A minibinder for a domain from a tyrosine-tRNA ligase-like protein

The target was the tyrosine-tRNA ligase SYY-like C-terminal domain-containing protein of an Acidimicrobiales bacterium, possibly just one domain of it. The starting design was an 81-residue minibinder. All structures and binding outcomes here came from computation, and none was measured.

Target: MELSRRRSFSADALDADDSLVDVLAQTGLCSSRGDARRTLAGGGIRINGERVPDGMTALPSGSAVDGRFVLLQKGKRQRHLLIID

Starting design: SNLPRVHERGRPGDEVELSARPSESELIEVSFRVLRVLKRSGGPVTVVLQAADERAERAADRFIAFFRKNYDRLREAVERQ

The two are predicted to dock like this:
Amino acid sequence: MELSRRRSFSADALDADDSLVDVLAQTGLCSSRGDARRTLAGGGIRINGERVPDGMTALPSGSAVDGRFVLLQKGKRQRHLLIID
Amino acid sequence: SNLPRVHERGRPGDEVELSARPSESELIEVSFRVLRVLKRSGGPVTVVLQAADERAERAADRFIAFFRKNYDRLREAVERQ
């Protein structure tokens, strides 16, 4: 069985050099890089329903469904769906 | 393409509807509003969609849960639309 090619969302889709903090700020889920850092440290970010640990610096490889879709969640209320083409 | 392309048709403020059918008796429809379009010279376009209301927020959670577990089935369901 062939696996779909793995894709690193933050490295491949937005900019190869973007950190997770940059992704959260650029997509507007967080209001600034500072907001992104604080929210990550507080455990308030989920990617595709899974909590992001504080030490993570980029989206895990294979986070984007079909290499195209990523759901970013901040707290209970904010959902931003990224579509990468 | 098995899934909708939004990068050429999405502008901030536009509404986008995505759907998935986990079974013959269940349809998940999620409405989003285009919040941003991130473009890079020579690189991919990323469209950022925001869940439009509380119902859309709950549906988005169900949508991604299905998405993660059943990608091939989701692809087939979108093709029927």
């Amino acid at each position: 069985m062939e696996l779909s090619r793995r894709r690193s969302f933050s490295a491949d889709a937005l900019d190869a050099d973007d950190s997770l903090v940059d992704v959260l700020a650029q997509t507007g889920l967080c209001s600034s890089r500072g907001d992104a850092r604080r929210t990550l440290a507080g455990g308030g970010i989920r990617i595709n329903g899974e909590r992001v640990p504080d030490g993570m610096t980029a989206l895990p490889s294979g986070s984007a469904v079909d290499g195209r879709f990523v759901l970013l969640q901040k707290g209970k209320r904010q959902r931003h769906l990224l579509i990468i083409d | 393409s098995n899934l909708p392309r939004v990068h050429e048709r999405g502008r901030p403020g536009d509404e986008v509807e995505l759907s998935a059918r986990p079974s013959e008796s269940e349809l998940i429809e999620v409405s989003f509003r285009v919040l941003r379009v991130l473009k890079r010279s020579g690189g991919p376009v990323t469209v950022v969609l925001q869940a439009a209301d509380e119902r859309a927020e709950r549906a988005a959670d169900r949508f991604i849960a299905f998405f993660r577990k059943n990608y091939d089935r989701l692809r087939e369901a979108v093709e029927r639309q």

The binder's third strand and its flanking loop residues, Val45 to Ala51, paired through backbone hydrogen bonds with the target's Arg79 to Asp85. The binder's first helix lay across the target's Asn48, Leu71 and Gln73, while its second strand reached the target helix carrying Gln26 and Thr27. This design was the first template, meaning the best design so far, on which each mutant was built and against which it was compared.

The first mutant carried D61F. Asp61, in the binder's first helix, had hydrogen-bonded to the target's Gln73 and formed a salt bridge with its Arg79. Predicted affinity was far lower, and no reliable complex emerged. Phenylalanine can supply neither interaction, and its ring probably crowded this polar site.

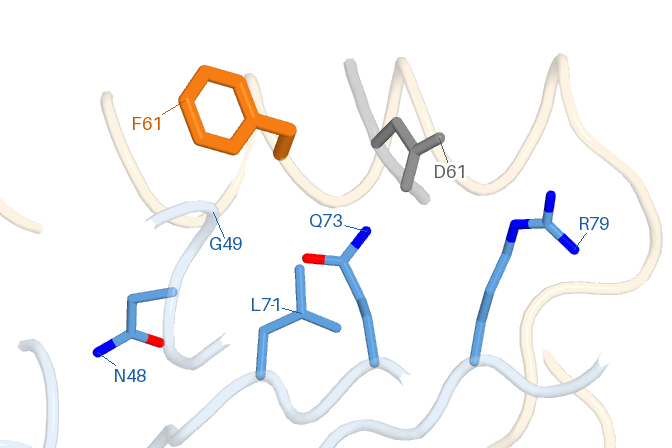
D61F near target Gln73 and Arg79, with the old side chain gray, the new one orange and target residues blue. Only one of the repeated predictions is pictured each time, with dashes for its possible hydrogen bonds; the discussion ignores those that don't recur across predictions.

L49Q changed a leucine in the binder's pairing strand that shared backbone hydrogen bonding with target Leu81 and rested against both Leu81 and Ile83. Predicted affinity hardly moved. The glutamine only grazed target Arg79 and His80, and the binder shifted, losing strand pairing at Val45 and Val47. New contacts from the binder's Leu3, Val6 and Arg9 may have compensated.

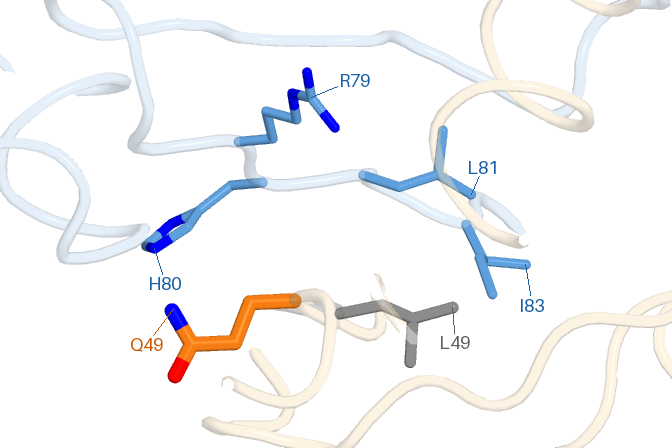
L49Q with target Arg79, His80, Leu81 and Ile83.

I64A shortened a residue in the binder's first helix that lay against target Asn48 and Leu71. The mutant matched the template in predicted affinity. Alanine kept only the Asn48 contact, but in a shifted pose the binder's Glu57 formed a salt bridge with target Arg77, perhaps offsetting the lost packing.

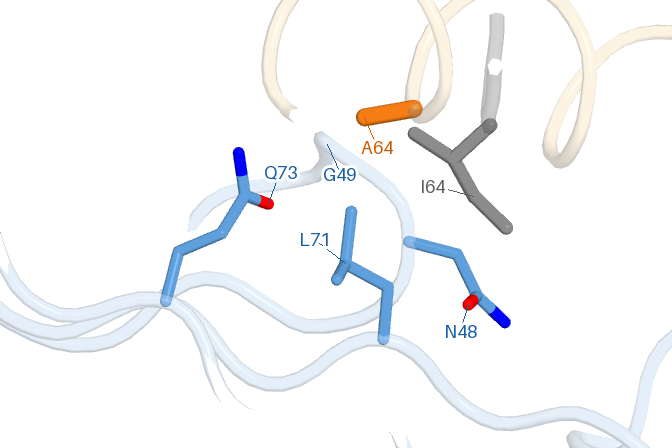
I64A beside target Asn48 and Leu71.

R40V and D61T were made together. The binder's loop residue Arg40 had a salt bridge to target Asp15 and a hydrogen bond to Gln26, while Asp61 held target Gln73 and Arg79. Predicted affinity fell steeply, with no dependable placement of the binder. Both mutations removed a charge that complemented the target, so neither could be blamed alone.

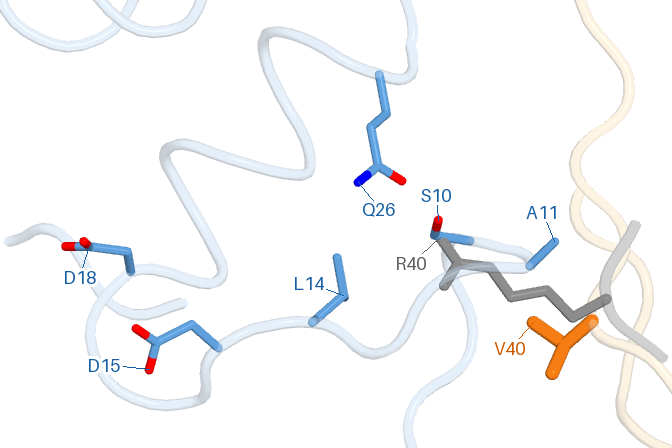
R40V with target Asp15, Asp18 and Gln26.

F32Y added a hydroxyl to a ring on the binder's second strand that leaned on target Leu81. The result was lower predicted affinity. Tyrosine made only slight contact with Leu81, and the binder moved, losing the backbone bond from its Ala51 to target Arg79. The hydroxyl was probably hard to accommodate in these nonpolar surroundings.

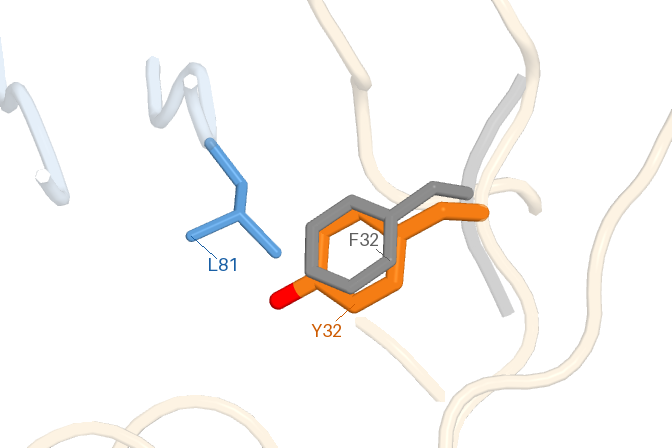
F32Y next to target Leu81.

The next mutant combined R5N and R40Y, in binder loops. Arg5 had formed a salt bridge with target Asp85, and Arg40 had engaged Asp15 and Gln26. Predicted affinity came out lower. Asn5 found no lasting partner, while Tyr40 kept the Gln26 hydrogen bond and settled against target Ala11 and Leu14. The pose shifted, and the new packing apparently did not repay the lost salt bridges.

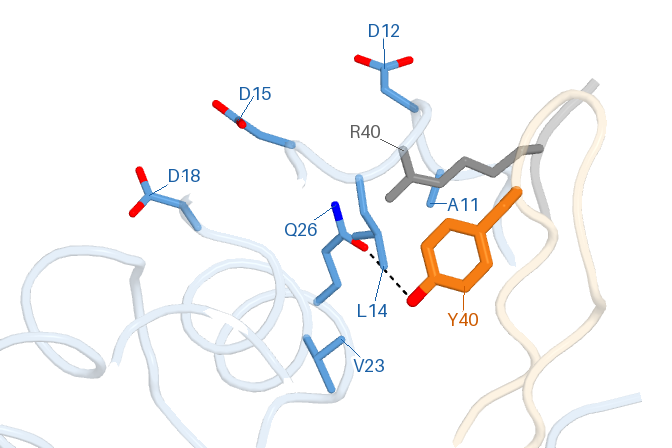
R40Y among target Ala11, Leu14, Asp15 and Gln26.

A51Q was paired with R68P. The binder's Ala51 had bonded backbone to backbone with target Arg79. Its Arg68, in the first helix, had a hydrogen bond to the backbone of target Asn48 and a salt bridge with Glu50. This mutant had lower predicted affinity. In a shifted pose, Gln51 hydrogen-bonded to Arg79, but Pro68 scarcely reached Asn48. Proline may have distorted the helix, although the two effects were not separated.

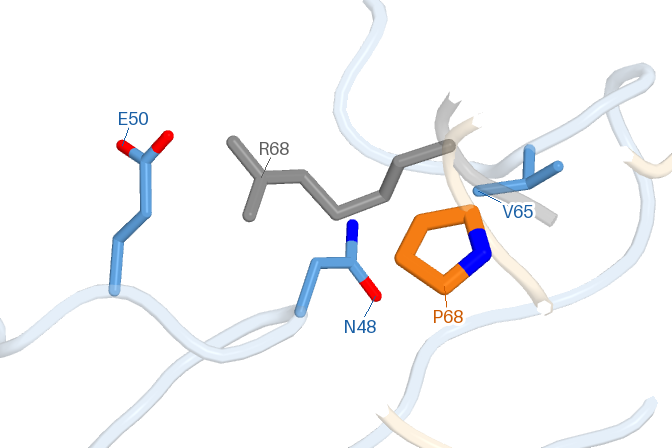
R68P with target Asn48, Glu50 and Val65.

R40K exchanged the binder arginine that engaged target Asp15 and Gln26 for another basic residue. Predicted affinity was essentially unchanged. Lysine only brushed target Ala13, Leu14, Asp15 and Asp18, suggesting that the exact bonds of arginine were dispensable, at least with a positive charge still near this acidic loop.

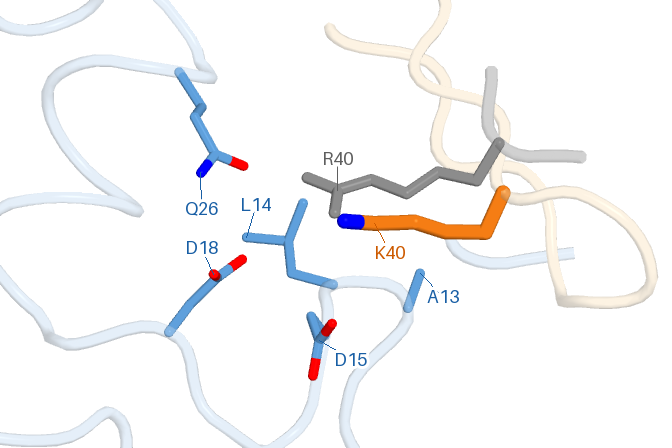
R40K near target Asp15, Asp18 and Gln26.

L49E and R68M altered the binder leucine lying on target Leu81 and Ile83 and the arginine bonded to Asn48 and Glu50. Together they left predicted affinity about level. Glu49 sat loosely by target Arg79 and His80, and Met68 lay against Asn48 and Gly49. As with L49Q, the binder shifted and lost part of its strand pairing. Its N-terminal loop again gained contacts, including a salt bridge from Arg9 to target Asp85, which may have balanced the losses.

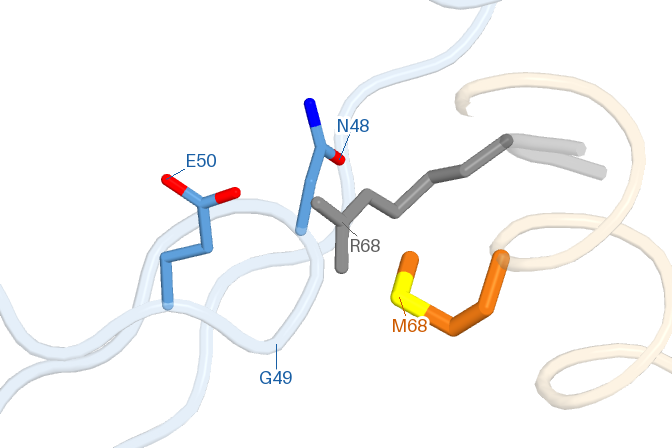
R68M with target Asn48, Gly49 and Glu50.

R36Q changed a residue on the binder's second strand that hydrogen-bonded to the backbone of target Gln26 and touched Thr27. Predicted affinity was higher, and this mutant became the template. Glutamine kept the backbone bond. Elsewhere, the binder's Glu57 gained a salt bridge with target Arg77, and its Ala60 met Leu71 and Arg79. A shorter, neutral hydrogen-bond donor may have let the binder seat more closely.

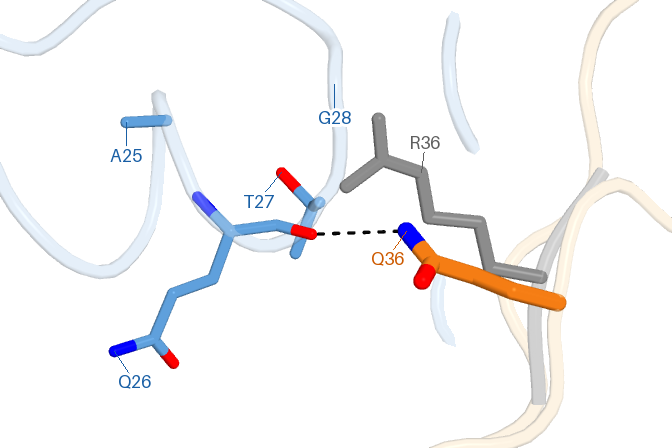
R36Q beside target Gln26 and Thr27.

R75K, made on the new template, replaced an arginine in the binder's second helix that just skimmed target Gly62. No real change in predicted affinity followed. Lysine had no consistent contact, and the binder's Arg40 lost its packing against target Asp15. Position 75 seemed too peripheral for this conservative swap to matter.

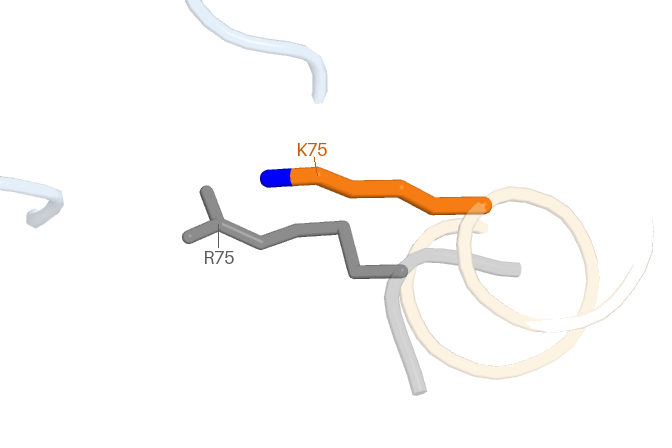
R75K, with the old binder laid onto the new pose and no target residue close enough to draw.

F32Y was then tried in the Gln36 background, where the binder's Phe32 still rested on target Leu81. Predicted affinity was much lower, and the complex could not be modelled with confidence. The hydroxyl had now been unfavorable on two templates, supporting the inference that this site preferred a wholly nonpolar ring.

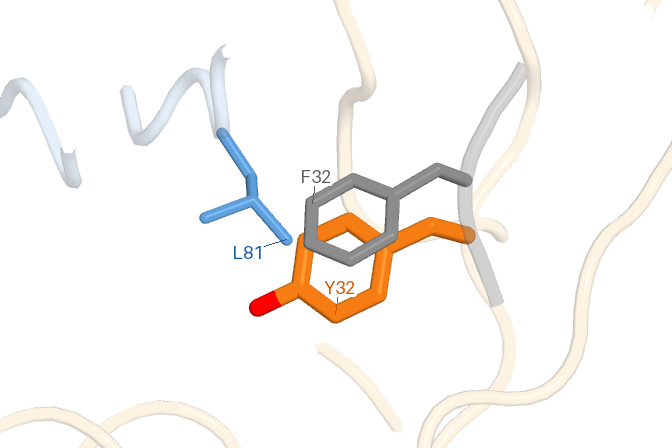
F32Y on the Gln36 template, with target Leu81.

Y71A removed a ring from the binder's second helix that covered target Val65 and Asp66. Predicted affinity dropped. Alanine made no stable contact, and the binder's Ala60 came away from target Leu71 and Arg79. The cost may have come from looser seating of the neighboring helix as well as from the missing ring.

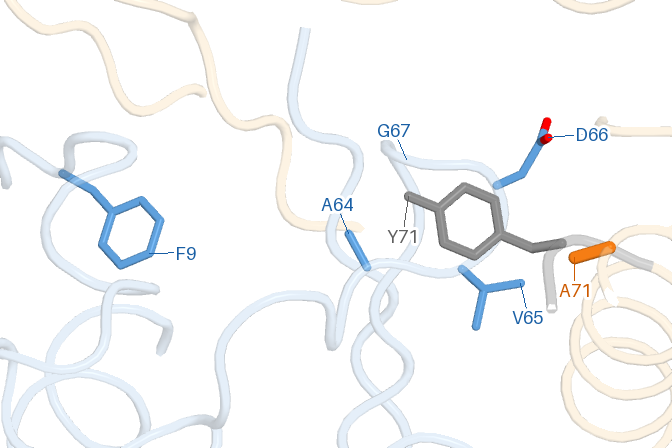
Y71A near target Val65 and Asp66.

R68Y replaced the binder arginine that bonded to target Asn48 and Glu50 and also touched Val65. The mutant was far below the template in predicted affinity. Tyrosine touched only Asn48, and the pose changed, pulling the binder's Ala60 and Asp61 out of their packing against target Arg79. Since methionine had been tolerated alongside L49E, the rigid, bulky ring was a likelier cause than the lost charge alone.

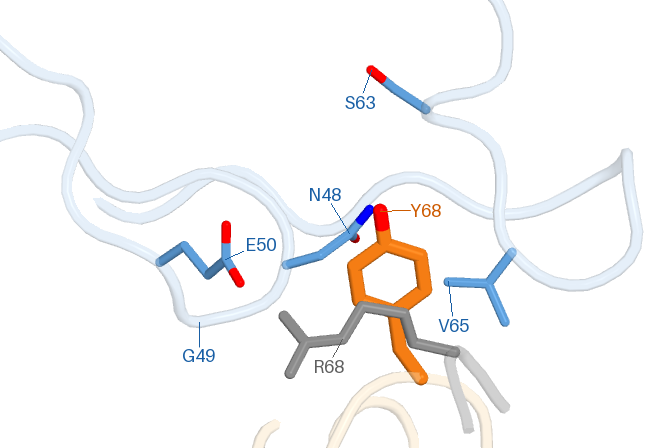
R68Y with target Asn48, Glu50 and Val65.

E79M altered a glutamate near the binder's C terminus that had no regular partner on the target. Predicted affinity stayed about the same. Methionine found no partner either, as expected for a position outside the interface, although the binder's Arg40 again lost its packing against target Asp15.

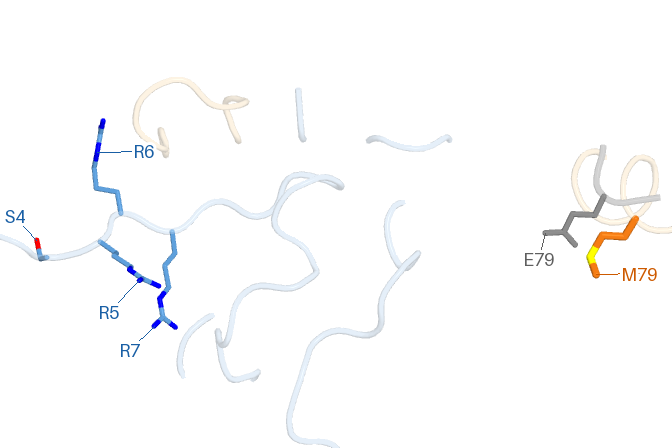
E79M with target Ser4, Arg5, Arg6 and Arg7.

I64T and Y71F came as a pair. The binder's Ile64 had contacted target Asn48, Val65 and Leu71, and its Tyr71 had covered Val65 and Asp66. Predicted affinity was sharply lower, and no trustworthy pose was found. Threonine may have put a hydroxyl against nonpolar target side chains, which the tolerated alanine had not done, but the loss of the tyrosine hydroxyl could also have contributed.

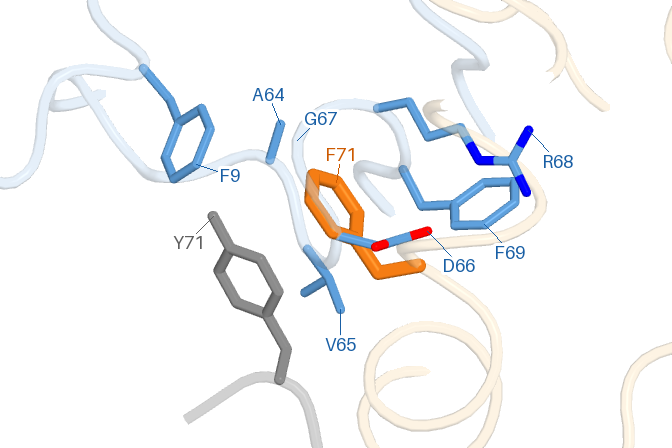
Y71F, with the mutant laid onto the earlier design's pose, near target Val65 and Asp66.

Another mutant joined E57Q with Y71P. Glu57, in the binder's first helix, had lain against target Arg77 and Arg79 and formed a salt bridge with Arg77, while Tyr71 touched Val65 and Asp66. Predicted affinity rose, and both mutations were carried forward in a new template. Gln57 stayed against both arginines and hydrogen-bonded to the backbone of Arg77, whereas Pro71 hardly reached Asp66. The glutamine's amide may have anchored the helix, or proline may have favored a useful local shape. Neither was tested alone, but the ring at position 71 was evidently not indispensable.

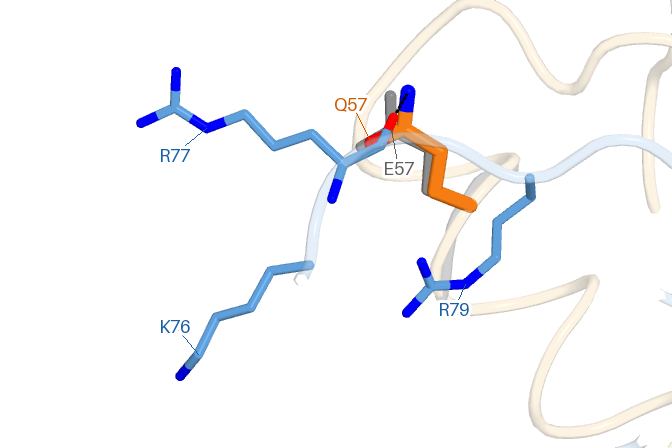
E57Q with target Lys76, Arg77 and Arg79.

P4F and K39R changed two binder loops. Pro4 had nestled against target Phe69 and Ile83, and Lys39 had no persistent contact. Predicted affinity was comparable to the template's. Phe4 only skimmed target Arg68, and Arg39 remained free. The binder's His7 gained packing and a backbone-directed hydrogen bond at target Ile83, possibly making up for the proline's contacts.

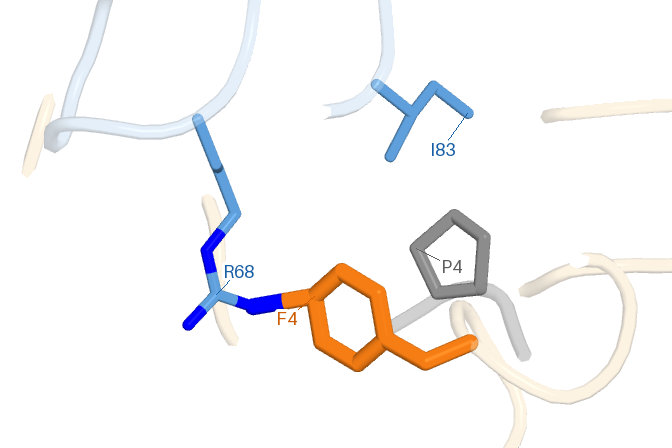
P4F, with the old binder laid onto the new pose, near target Arg68 and Ile83.

D61W replaced the binder aspartate that still hydrogen-bonded to target Gln73 and formed a salt bridge with Arg79. A large fall in predicted affinity resulted, with no credible bound arrangement. Like phenylalanine, tryptophan probably brought too much bulk to a site suited to a small acidic group.

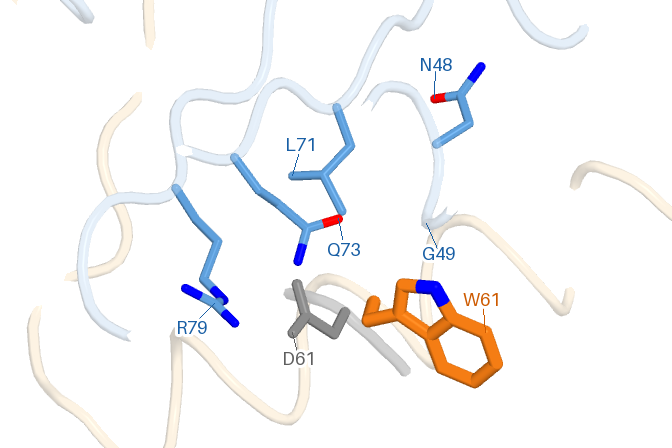
D61W with target Leu71, Gln73 and Arg79.

The best design overall carried R36Q, E57Q and Y71P. Its predicted affinity was far higher than that of the starting design, and its interface was modelled with confidence.

Final design: SNLPRVHERGRPGDEVELSARPSESELIEVSFRVLQVLKRSGGPVTVVLQAADERAQRAADRFIAFFRKNPDRLREAVERQ

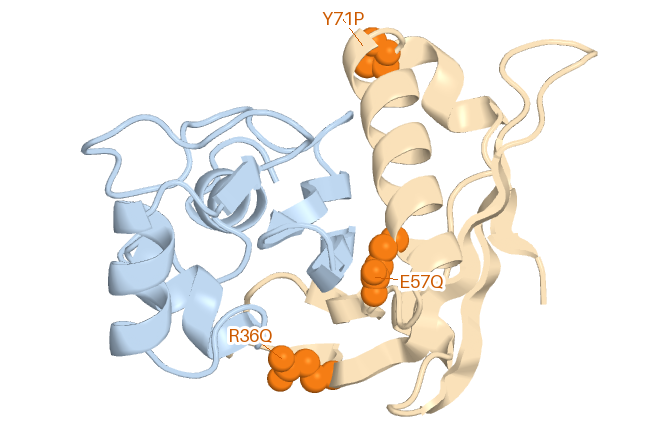
The final complex, with the target pale blue, the binder pale orange and the side chains that differ from the start as orange spheres.

The predictions favored a binder whose strand paired with the target's Arg79 to Asp85, with Val48 and Leu49 covering nearby nonpolar side chains. Polar residues at position 49 were tolerated, but came with a shifted pose and less strand pairing. The clearest side-chain preferences were for aspartate at binder position 61, facing target Gln73 and Arg79, and for phenylalanine at 32, against target Leu81.

Glutamine was favored over arginine at binder position 36, where it bonded to the backbone of target Gln26 and Thr27. Glutamine at 57, reaching the backbone of target Arg77, was favored in combination with proline at 71. Position 40 accepted either arginine or lysine near target Asp15 and Asp18. Position 64 suited a nonpolar residue, and 68 a long, flexible one beside target Asn48 and Glu50. The peripheral mutations at 75 and 79 made little difference.

The predictions argued against aromatic rings at binder positions 61 and 68, a hydroxyl on the ring at 32, and alanine in place of Tyr71. Removing the positive charge at 40, placing proline at 68 and placing threonine at 61 or 64 also looked unfavorable, though each was seen only alongside another mutation.